Substitutions in a nanobody against a phage tail assembly chaperone-like protein

The target was the phage tail assembly chaperone-like domain-containing protein from Sphingosinicella ginsenosidimutans.

Target sequence: MLARVDDEGAIVEDLALLWTALRARRDGLLYVTDGTQAMDRPEEYRAAWASYRQALRDLPDEGGDPRAIDWPVPPDVDELARMQAGFSSAAGGVA

Starting nanobody, numbered sequentially along the chain: QVQLQESGGGLVQAGGSLRLSCAASGGISSNFVLAWFRQAPGKAREFAAGIATRSGSTDYEDSVKGRFTISRDNAKNTMYLQMNSLKPEDTAVYYCAATEISFDEGGKPSIEDEYWGKGTQVTVSS

A model of the two together, with the target as the first chain:
């Protein structure tokens, strides 16, 4: 029992661990969606995914409460899931 | 259940190097964050370095960035902390931790389980 608690009752050490997990998830989502930016994709498709990817880059990644992050909604949830599944089976997943 | 055992601590001169090991017994799954925390005399325990087991992504406290490297050997179920260019300010008990973290459908993370080692002393003499 070595945890320190802030004024709202959150364990301070847990926040650091949650930020590590959050950053890993964000970076994994960026990585698995890199292919959506290929120049042979239709411009409208690339733009929709670029907007999602920018929203991921704009997420807070320190300070405050990682549990209060508003994650962006991808342009196509099923396509994202397929991209994540492909990466997970090949490399042990990032998201 | 996960049990953690640190080793590799000791006395070293400033500028020197040490490598800490954290051997895990039990199931470390892909949804864990493994980490090193440290506690200097009279201070609160603080995060030093972490590694997400799914991706291998790493994170470091600013004061150790560039000097410490966290790594993992999945085959041996062991985490390491390579500590270079050690300073007297790095003197602390170092703890390994394994924390199971899940994300809900909205992306909210939560801690499911948390395990800690007993710690290993690192002393850096000037």
């Amino acid at each position: 029992m070595l945890a320190r608690v802030d004024d709202e009752g959150a364990i301070v050490e847990d926040l650091a661990l949650l930020w590590t997990a959050l950053r890993a998830r964000r970076d994994g989502l960026l990585y698995v969606t890199d292919g959506t930016q290929a120049m042979d994709r239709p411009e409208e498709y690339r733009a929709a995914w670029a907007s999602y990817r920018q929203a991921l880059r704009d997420l807070p990644d320190e300070g405050g409460d990682p549990r209060a992050i508003d994650w962006p909604v991808p342009p196509d949830v099923d396509e994202l899931a397929r991209m994540q599944a492909g990466f997970s089976s090949a490399a042990g997943g990032v998201a | 259940q996960v049990q953690l055992q640190e080793s590799g601590g000791g006395l070293v001169q400033a500028g020197g190097s040490l490598r800490l090991s954290c051997a895990a017994s039990g199931g470390i799954s892909s949804n864990f964050v493994l980490a090193w925390f440290r506690q200097a005399p009279g201070k609160a325990r603080e995060f030093a370095a972490g590694i997400a087991t799914r991706s291998g992504s790493t994170d470091y406290e600013d004061s150790v960035k560039g000097r410490f490297t966290i790594s993992r050997d999945n085959a041996k179920n062991t985490m390491y902390l390579q500590m270079n260019s050690l300073k007297p300010e790095d003197t602390a008990v170092y703890y390994c931790a394994a924390t199971e973290i899940s994300f809900d459908e909205g992306g909210k993370p939560s801690i499911e389980d948390e395990y800690w080692g007993k710690g290993t002393q690192v002393t850096v003499s000037s």

All structures and outcomes described here came from computation, and none was measured in an experiment.

The first design changed the binder's Val33 to Leu, Ile101 to Ala, Phe103 to Ile and Ser110 to Gln. What these substitutions did, basically, was sharply reduce predicted binding relative to the starting nanobody, which remained the reference, or best design so far. Val33 in CDR1 and Ile101 and Phe103 in CDR3 had surrounded target Ala21 on a helix, while Ser110 had only grazed target Leu18. The variant could not be placed reliably, and no single substitution could be blamed.

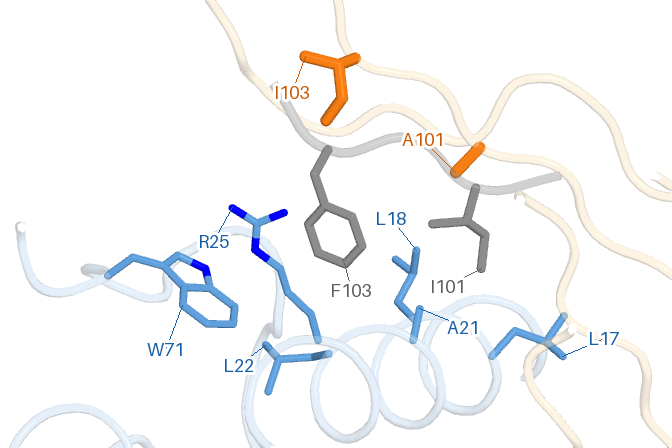
Phe103 to Ile and Ile101 to Ala overlaid on the reference pose, with old side chains gray, new ones orange, and target residues including Leu17, Ala21 and Leu22 blue. Each close-up shows one of several predicted models, with close polar atoms joined by dashes; some don't hold up in repeat predictions, and the text doesn't count them.

Pro109 to Lys greatly weakened predicted binding. The CDR3 proline had nestled against target Leu18, Pro66 and Arg67, and no trustworthy complex emerged without it. Lysine may have loosened the loop while bringing a positive charge near that arginine.

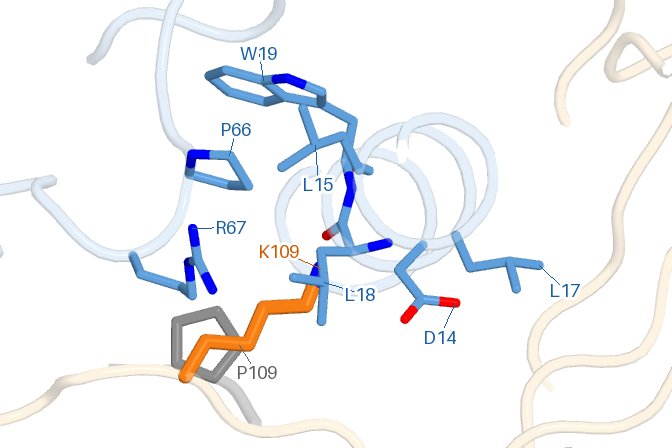
Pro109 to Lys overlaid on the reference pose, near target Leu18, Pro66 and Arg67.

With Gly106 to Gln and Lys108 to Asp, the binder's modelled hold on the target was about unchanged, and neither substitution was kept. Binder residue 106 skimmed target Trp71 before and after. Lys108 had rested on target Arg67, which aspartate only brushed, so the opposite charges produced no salt bridge.

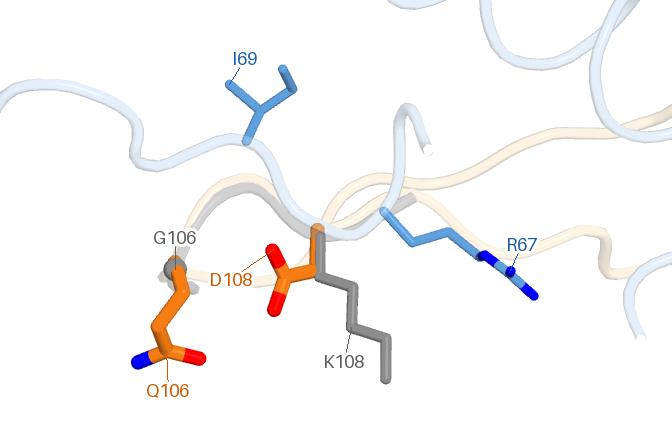
Lys108 to Asp and Gly106 to Gln, with target Arg67 and Ile69.

Ile111 to Gln left predicted affinity diminished versus the reference. This CDR3 isoleucine had lain against target Asp14 and Leu18, whereas glutamine met target Met1 instead. Losing the nonpolar cover on the leucine was the likely cost.

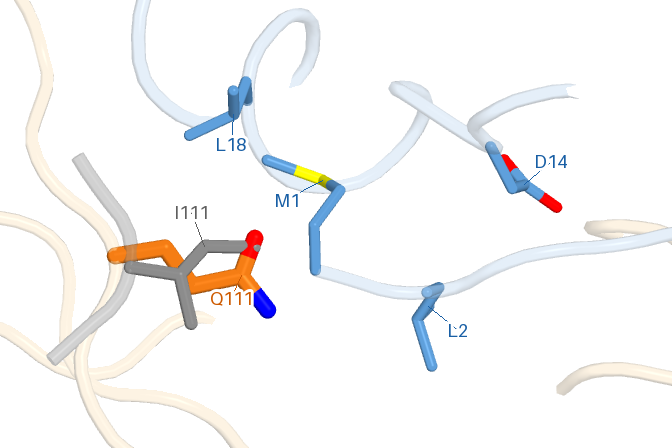
Ile111 to Gln, with target Met1, Asp14 and Leu18.

What Thr99 to Leu, Phe103 to Leu, Gly106 to Ala and Gly107 to Arg did together was cut predicted binding severely. In the reference, Thr99 touched target Leu17, Phe103 lay on the same helix, and the Gly107 backbone hydrogen-bonded to target Trp71. The new arrangement was too uncertain to show which contacts had suffered.

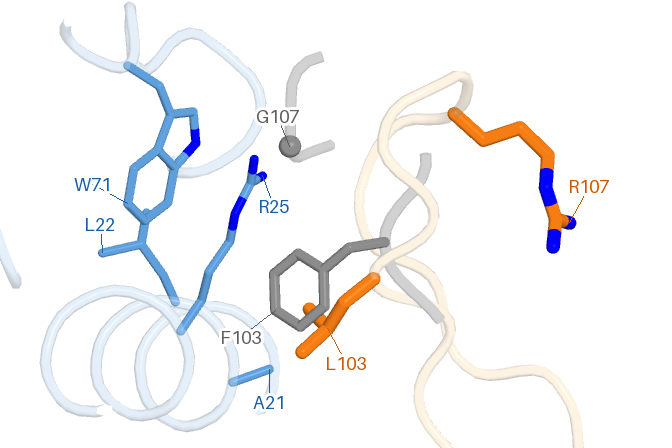
Phe103 to Leu and Gly107 to Arg, with target Ala21, Leu22, Arg25 and Trp71.

Ile101 to Arg weakened predicted binding drastically. Isoleucine had occupied a nonpolar patch formed by target Leu17, Leu18 and Ala21. There was no dependable model of the variant, but a charged group would plausibly be costly to bury there.

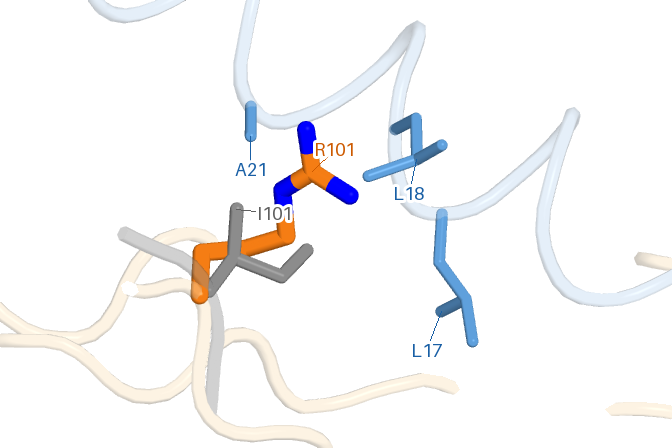
Ile101 to Arg overlaid on the reference pose, beside target Leu17, Leu18 and Ala21.

In the design combining Val33 to Leu, Arg54 to Thr, Asp59 to Trp and Pro109 to Tyr, the binder's predicted hold was far weaker. Besides replacing the proline, it removed a CDR2 aspartate that had formed a hydrogen bond with target Thr20 and a salt bridge with target Arg23. Its placement was unresolved, as was each substitution's share of the loss.

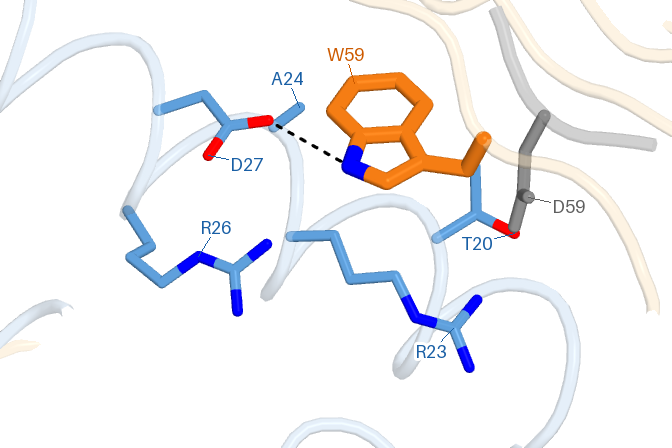
Asp59 to Trp, with target Thr20, Arg23, Ala24 and Asp27.

After Gly50 to Tyr and Pro109 to Thr, computed affinity stood far below the reference. Gly50 in CDR2 had been just within reach of target Thr20. Crowding by tyrosine or loss of the proline ring could have been responsible, but no reliable structure was available to decide.

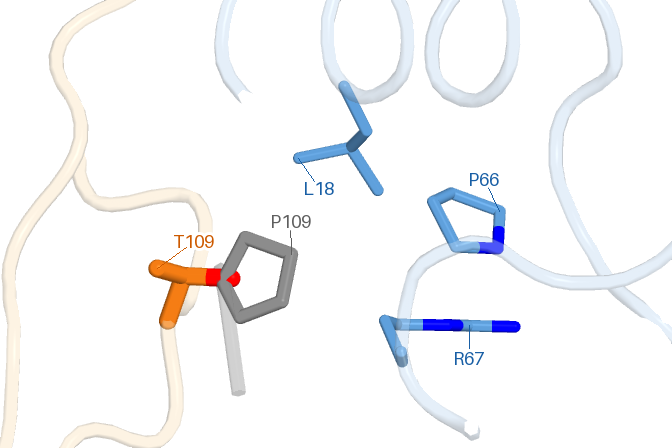
Pro109 to Thr overlaid on the reference pose, with target Leu18, Pro66 and Arg67.

What Phe103 to Glu did was reduce predicted binding steeply. The ring had spanned target Ala21, Leu22 and Arg25. Glutamate could in principle pair with that arginine, yet no convincing complex appeared, suggesting that this site needed a broad nonpolar face more than a complementary charge.

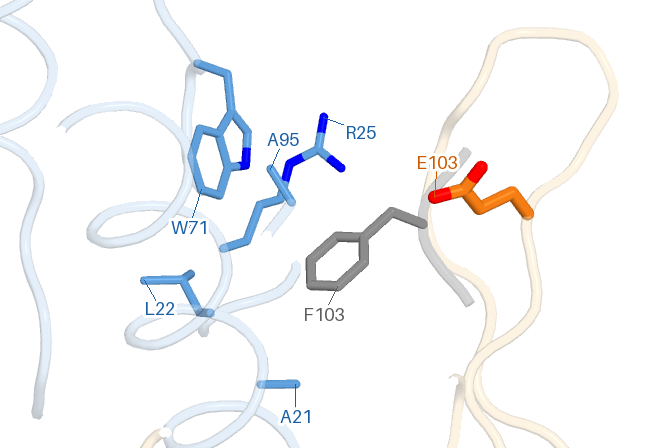
Phe103 to Glu overlaid on the reference pose, near target Ala21, Leu22 and Arg25.

Ala52 to Phe, Asp59 to Tyr, Ile101 to Leu and Lys108 to Gln had essentially no net effect on predicted binding and were not retained. Phe52 settled on target Ala24, and Tyr59 traded the salt bridge for hydrogen bonds to target Asp27 and the helix backbone. Gln108 bonded to the backbone of target Ile69. However, Leu101 lost target Leu17 and Leu18, and binder Pro109 lost target Pro66 and Arg67, so gains and losses may have cancelled.

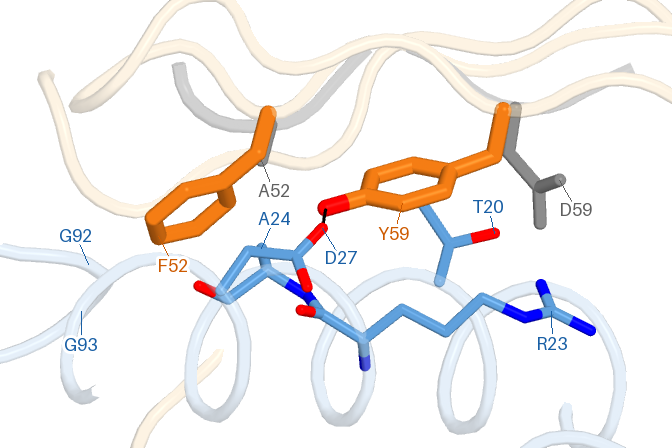
Asp59 to Tyr and Ala52 to Phe, with target Thr20, Arg23, Ala24 and Asp27.

In the Gly107 to Asn variant, the binder's predicted hold was stronger, and this design became the reference. Glycine had offered only a backbone hydrogen bond to target Trp71. Asparagine preserved it, leaned against the tryptophan and added a hydrogen bond to target Arg25. The gain probably came from adding contacts without sacrificing the existing one.

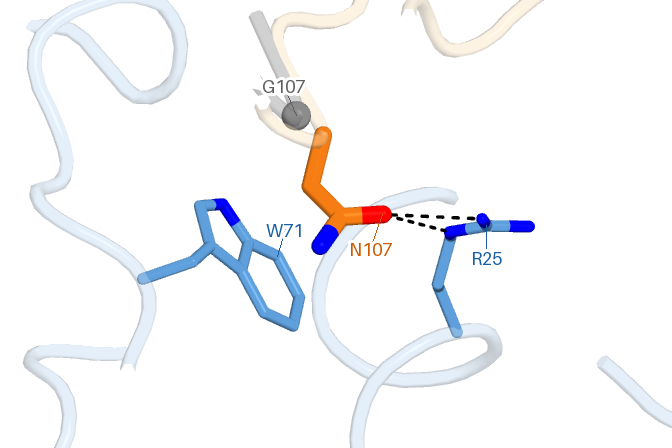
Gly107 to Asn, with target Arg25 and Trp71.

With Asp59 to Asn, predicted affinity fell below the new reference. Asparagine hydrogen-bonded to target Thr20, Arg23 and the Ala16 backbone, but being neutral it could not keep the salt bridge. The binder's framework residues Arg45 and Trp116 also lost contact with target Glu13, which may have added to the cost.

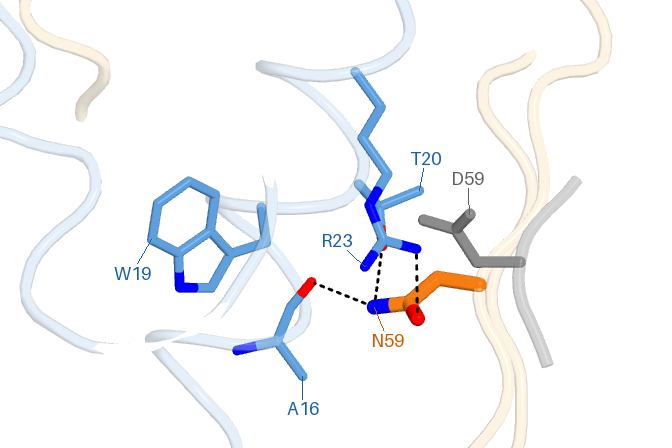
Asp59 to Asn, with target Ala16, Trp19, Thr20 and Arg23.

What Thr53 to Val, Ser55 to Thr, Asp59 to Asn and Glu114 to Ile did as a group was boost predicted binding, and all four entered the reference. Thr55 sat more firmly on target Ala24, and Ile114 removed a negative charge close to target Asp14. Val53 made no steady contact, while Asn59 again replaced the salt bridge with hydrogen bonding. Binder Ser57 and the Thr58 backbone gained hydrogen bonds to target Asp27 and Arg23, respectively. Since Asn59 alone had been unfavorable, its companions presumably supplied or enabled the gain, though none was isolated.

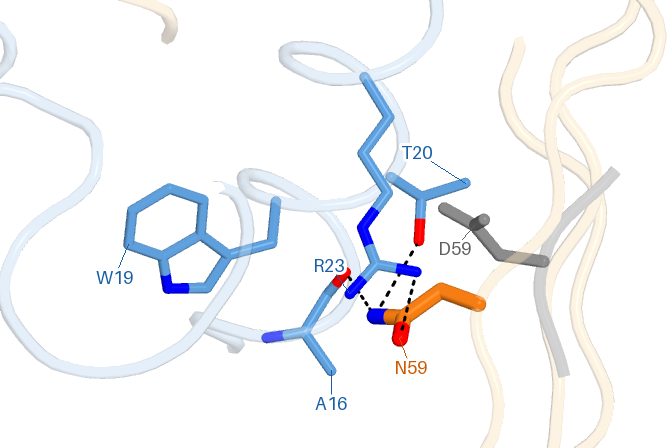
Asp59 to Asn in the combined design, with target Ala16, Thr20 and Arg23.

Ile101 to Tyr with Ser110 to Asp improved predicted binding, and both were carried forward. Tyrosine kept contact with target Ala21 but gave up Leu17 and Leu18, while binder residue 110 still only brushed target Leu18 and Arg67. These contacts did not explain the improvement.

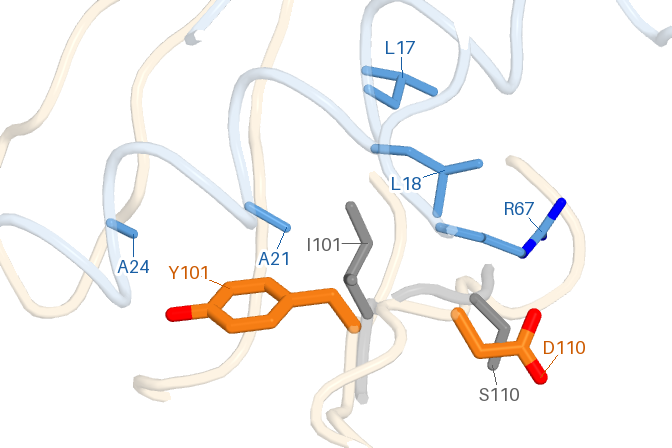
Ile101 to Tyr and Ser110 to Asp, with target Leu17, Leu18, Ala21 and Arg67.

In the design with Ser57 to Thr, Asn59 to Asp, Ser102 to Val and Asn107 to Gly, the modelled hold was weaker. Thr57 kept serine's contacts, and Val102 had no steady partner. Asp59 lost the bond to the backbone of target Ala16 without regaining its salt bridge, and binder Lys65 lost a salt bridge to target Glu62. Gly107 surrendered the side-chain contacts with target Arg25 and Trp71, a likely contributor given the earlier result at that position.

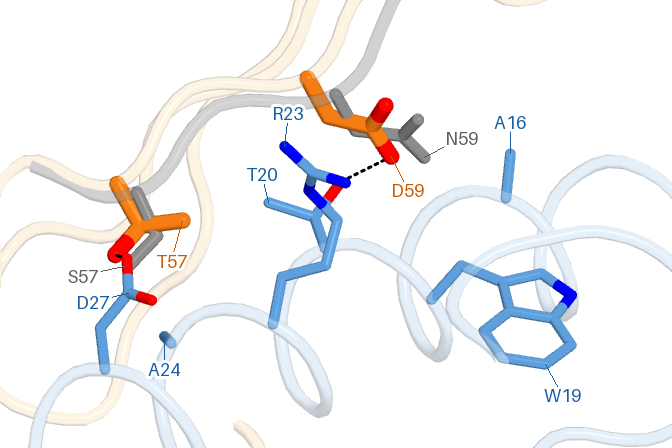
Asn59 to Asp and Ser57 to Thr, with target Ala16, Thr20, Arg23 and Asp27.

Gly50 to Asn and Val53 to Tyr left predicted affinity greatly diminished versus the reference. Asn50 formed hydrogen bonds to target Thr20 and the Ala16 backbone, but binder Asn59 lost those very bonds, and binder Val33 came off target Ala21. Tyr53 found no lasting contact. The new asparagine seemed to displace its neighbors, although it was not tested alone.

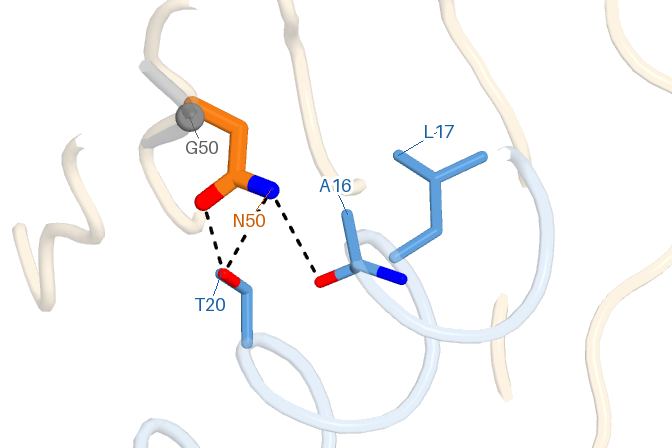
Gly50 to Asn, with target Ala16, Leu17 and Thr20.

What Val33 to Leu, Tyr101 to Leu, Pro109 to Arg and Ile111 to Val did was lower predicted binding by a wide margin. All four original residues had touched the target helix between Asp14 and Ala21. The variant could not be positioned with confidence, but the outcome matched those of the other designs lacking the proline.

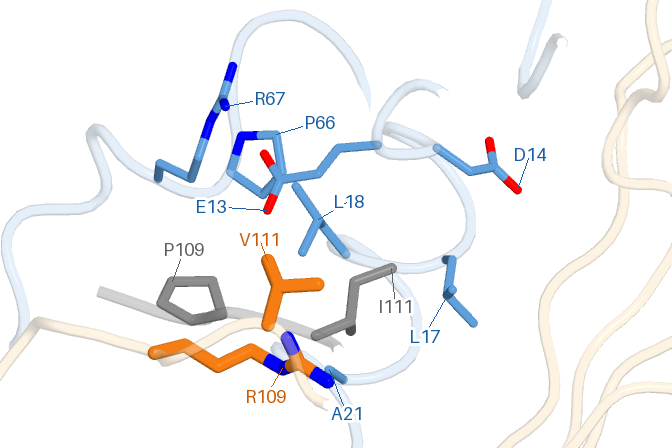
Ile111 to Val and Pro109 to Arg, with target Asp14, Leu18, Pro66 and Arg67.

Gly106 to Tyr had no appreciable effect on predicted binding, and the reference stood. Neither residue contacted the target consistently, which suggested that the ring had room but nothing to grip.

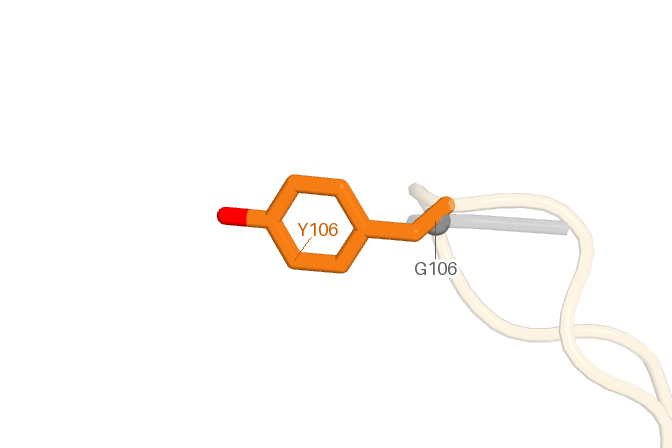
Gly106 to Tyr, with no target residue close enough to be drawn.

The best design overall carried Thr53 to Val, Ser55 to Thr, Asp59 to Asn, Ile101 to Tyr, Gly107 to Asn, Ser110 to Asp and Glu114 to Ile. It was predicted to bind far better than the starting nanobody, with a confidently modelled interface.

Its sequence: QVQLQESGGGLVQAGGSLRLSCAASGGISSNFVLAWFRQAPGKAREFAAGIAVRTGSTNYEDSVKGRFTISRDNAKNTMYLQMNSLKPEDTAVYYCAATEYSFDEGNKPDIEDIYWGKGTQVTVSS

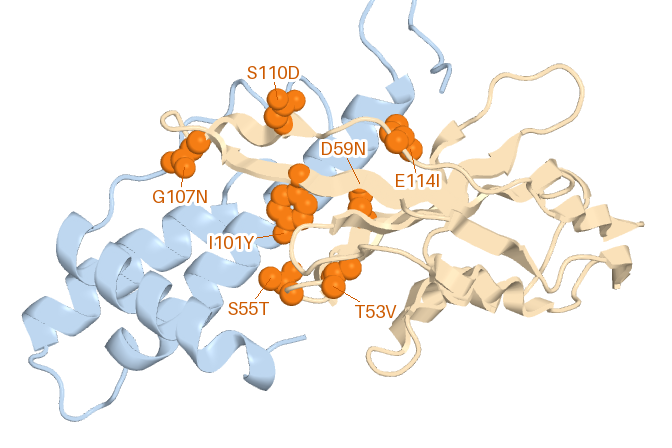
The whole final complex, with the target pale blue, the binder pale orange and side chains that differ from the start as orange spheres.

The predictions favored a binder that covered the target's Leu17, Leu18, Ala21 and Leu22 with nonpolar side chains. Single substitutions supported keeping the binder's aromatic Phe103, rigid Pro109 and aliphatic Ile111, along with an uncharged, largely hydrophobic residue at 101, such as isoleucine or tyrosine. Binder Val33 also seemed worth keeping, although leucine was tried there only in combinations.

Around that core, the predictions favored hydrogen bonds that added to existing contacts, most clearly from binder Asn107 beside target Arg25 and Trp71. Binder position 59 suited a hydrogen-bonding partner for the target helix around Thr20 and Arg23, with the choice of aspartate or asparagine depending on context. Grouped substitutions pointed more tentatively to glycine at binder position 50, threonine at 55 and a neutral residue at 114, while 106 tolerated change without benefit. The changes to avoid were charged or strongly polar side chains in the nonpolar core, replacement of the binder's Pro109 and, probably, any side chain at 50 that competed with established contacts.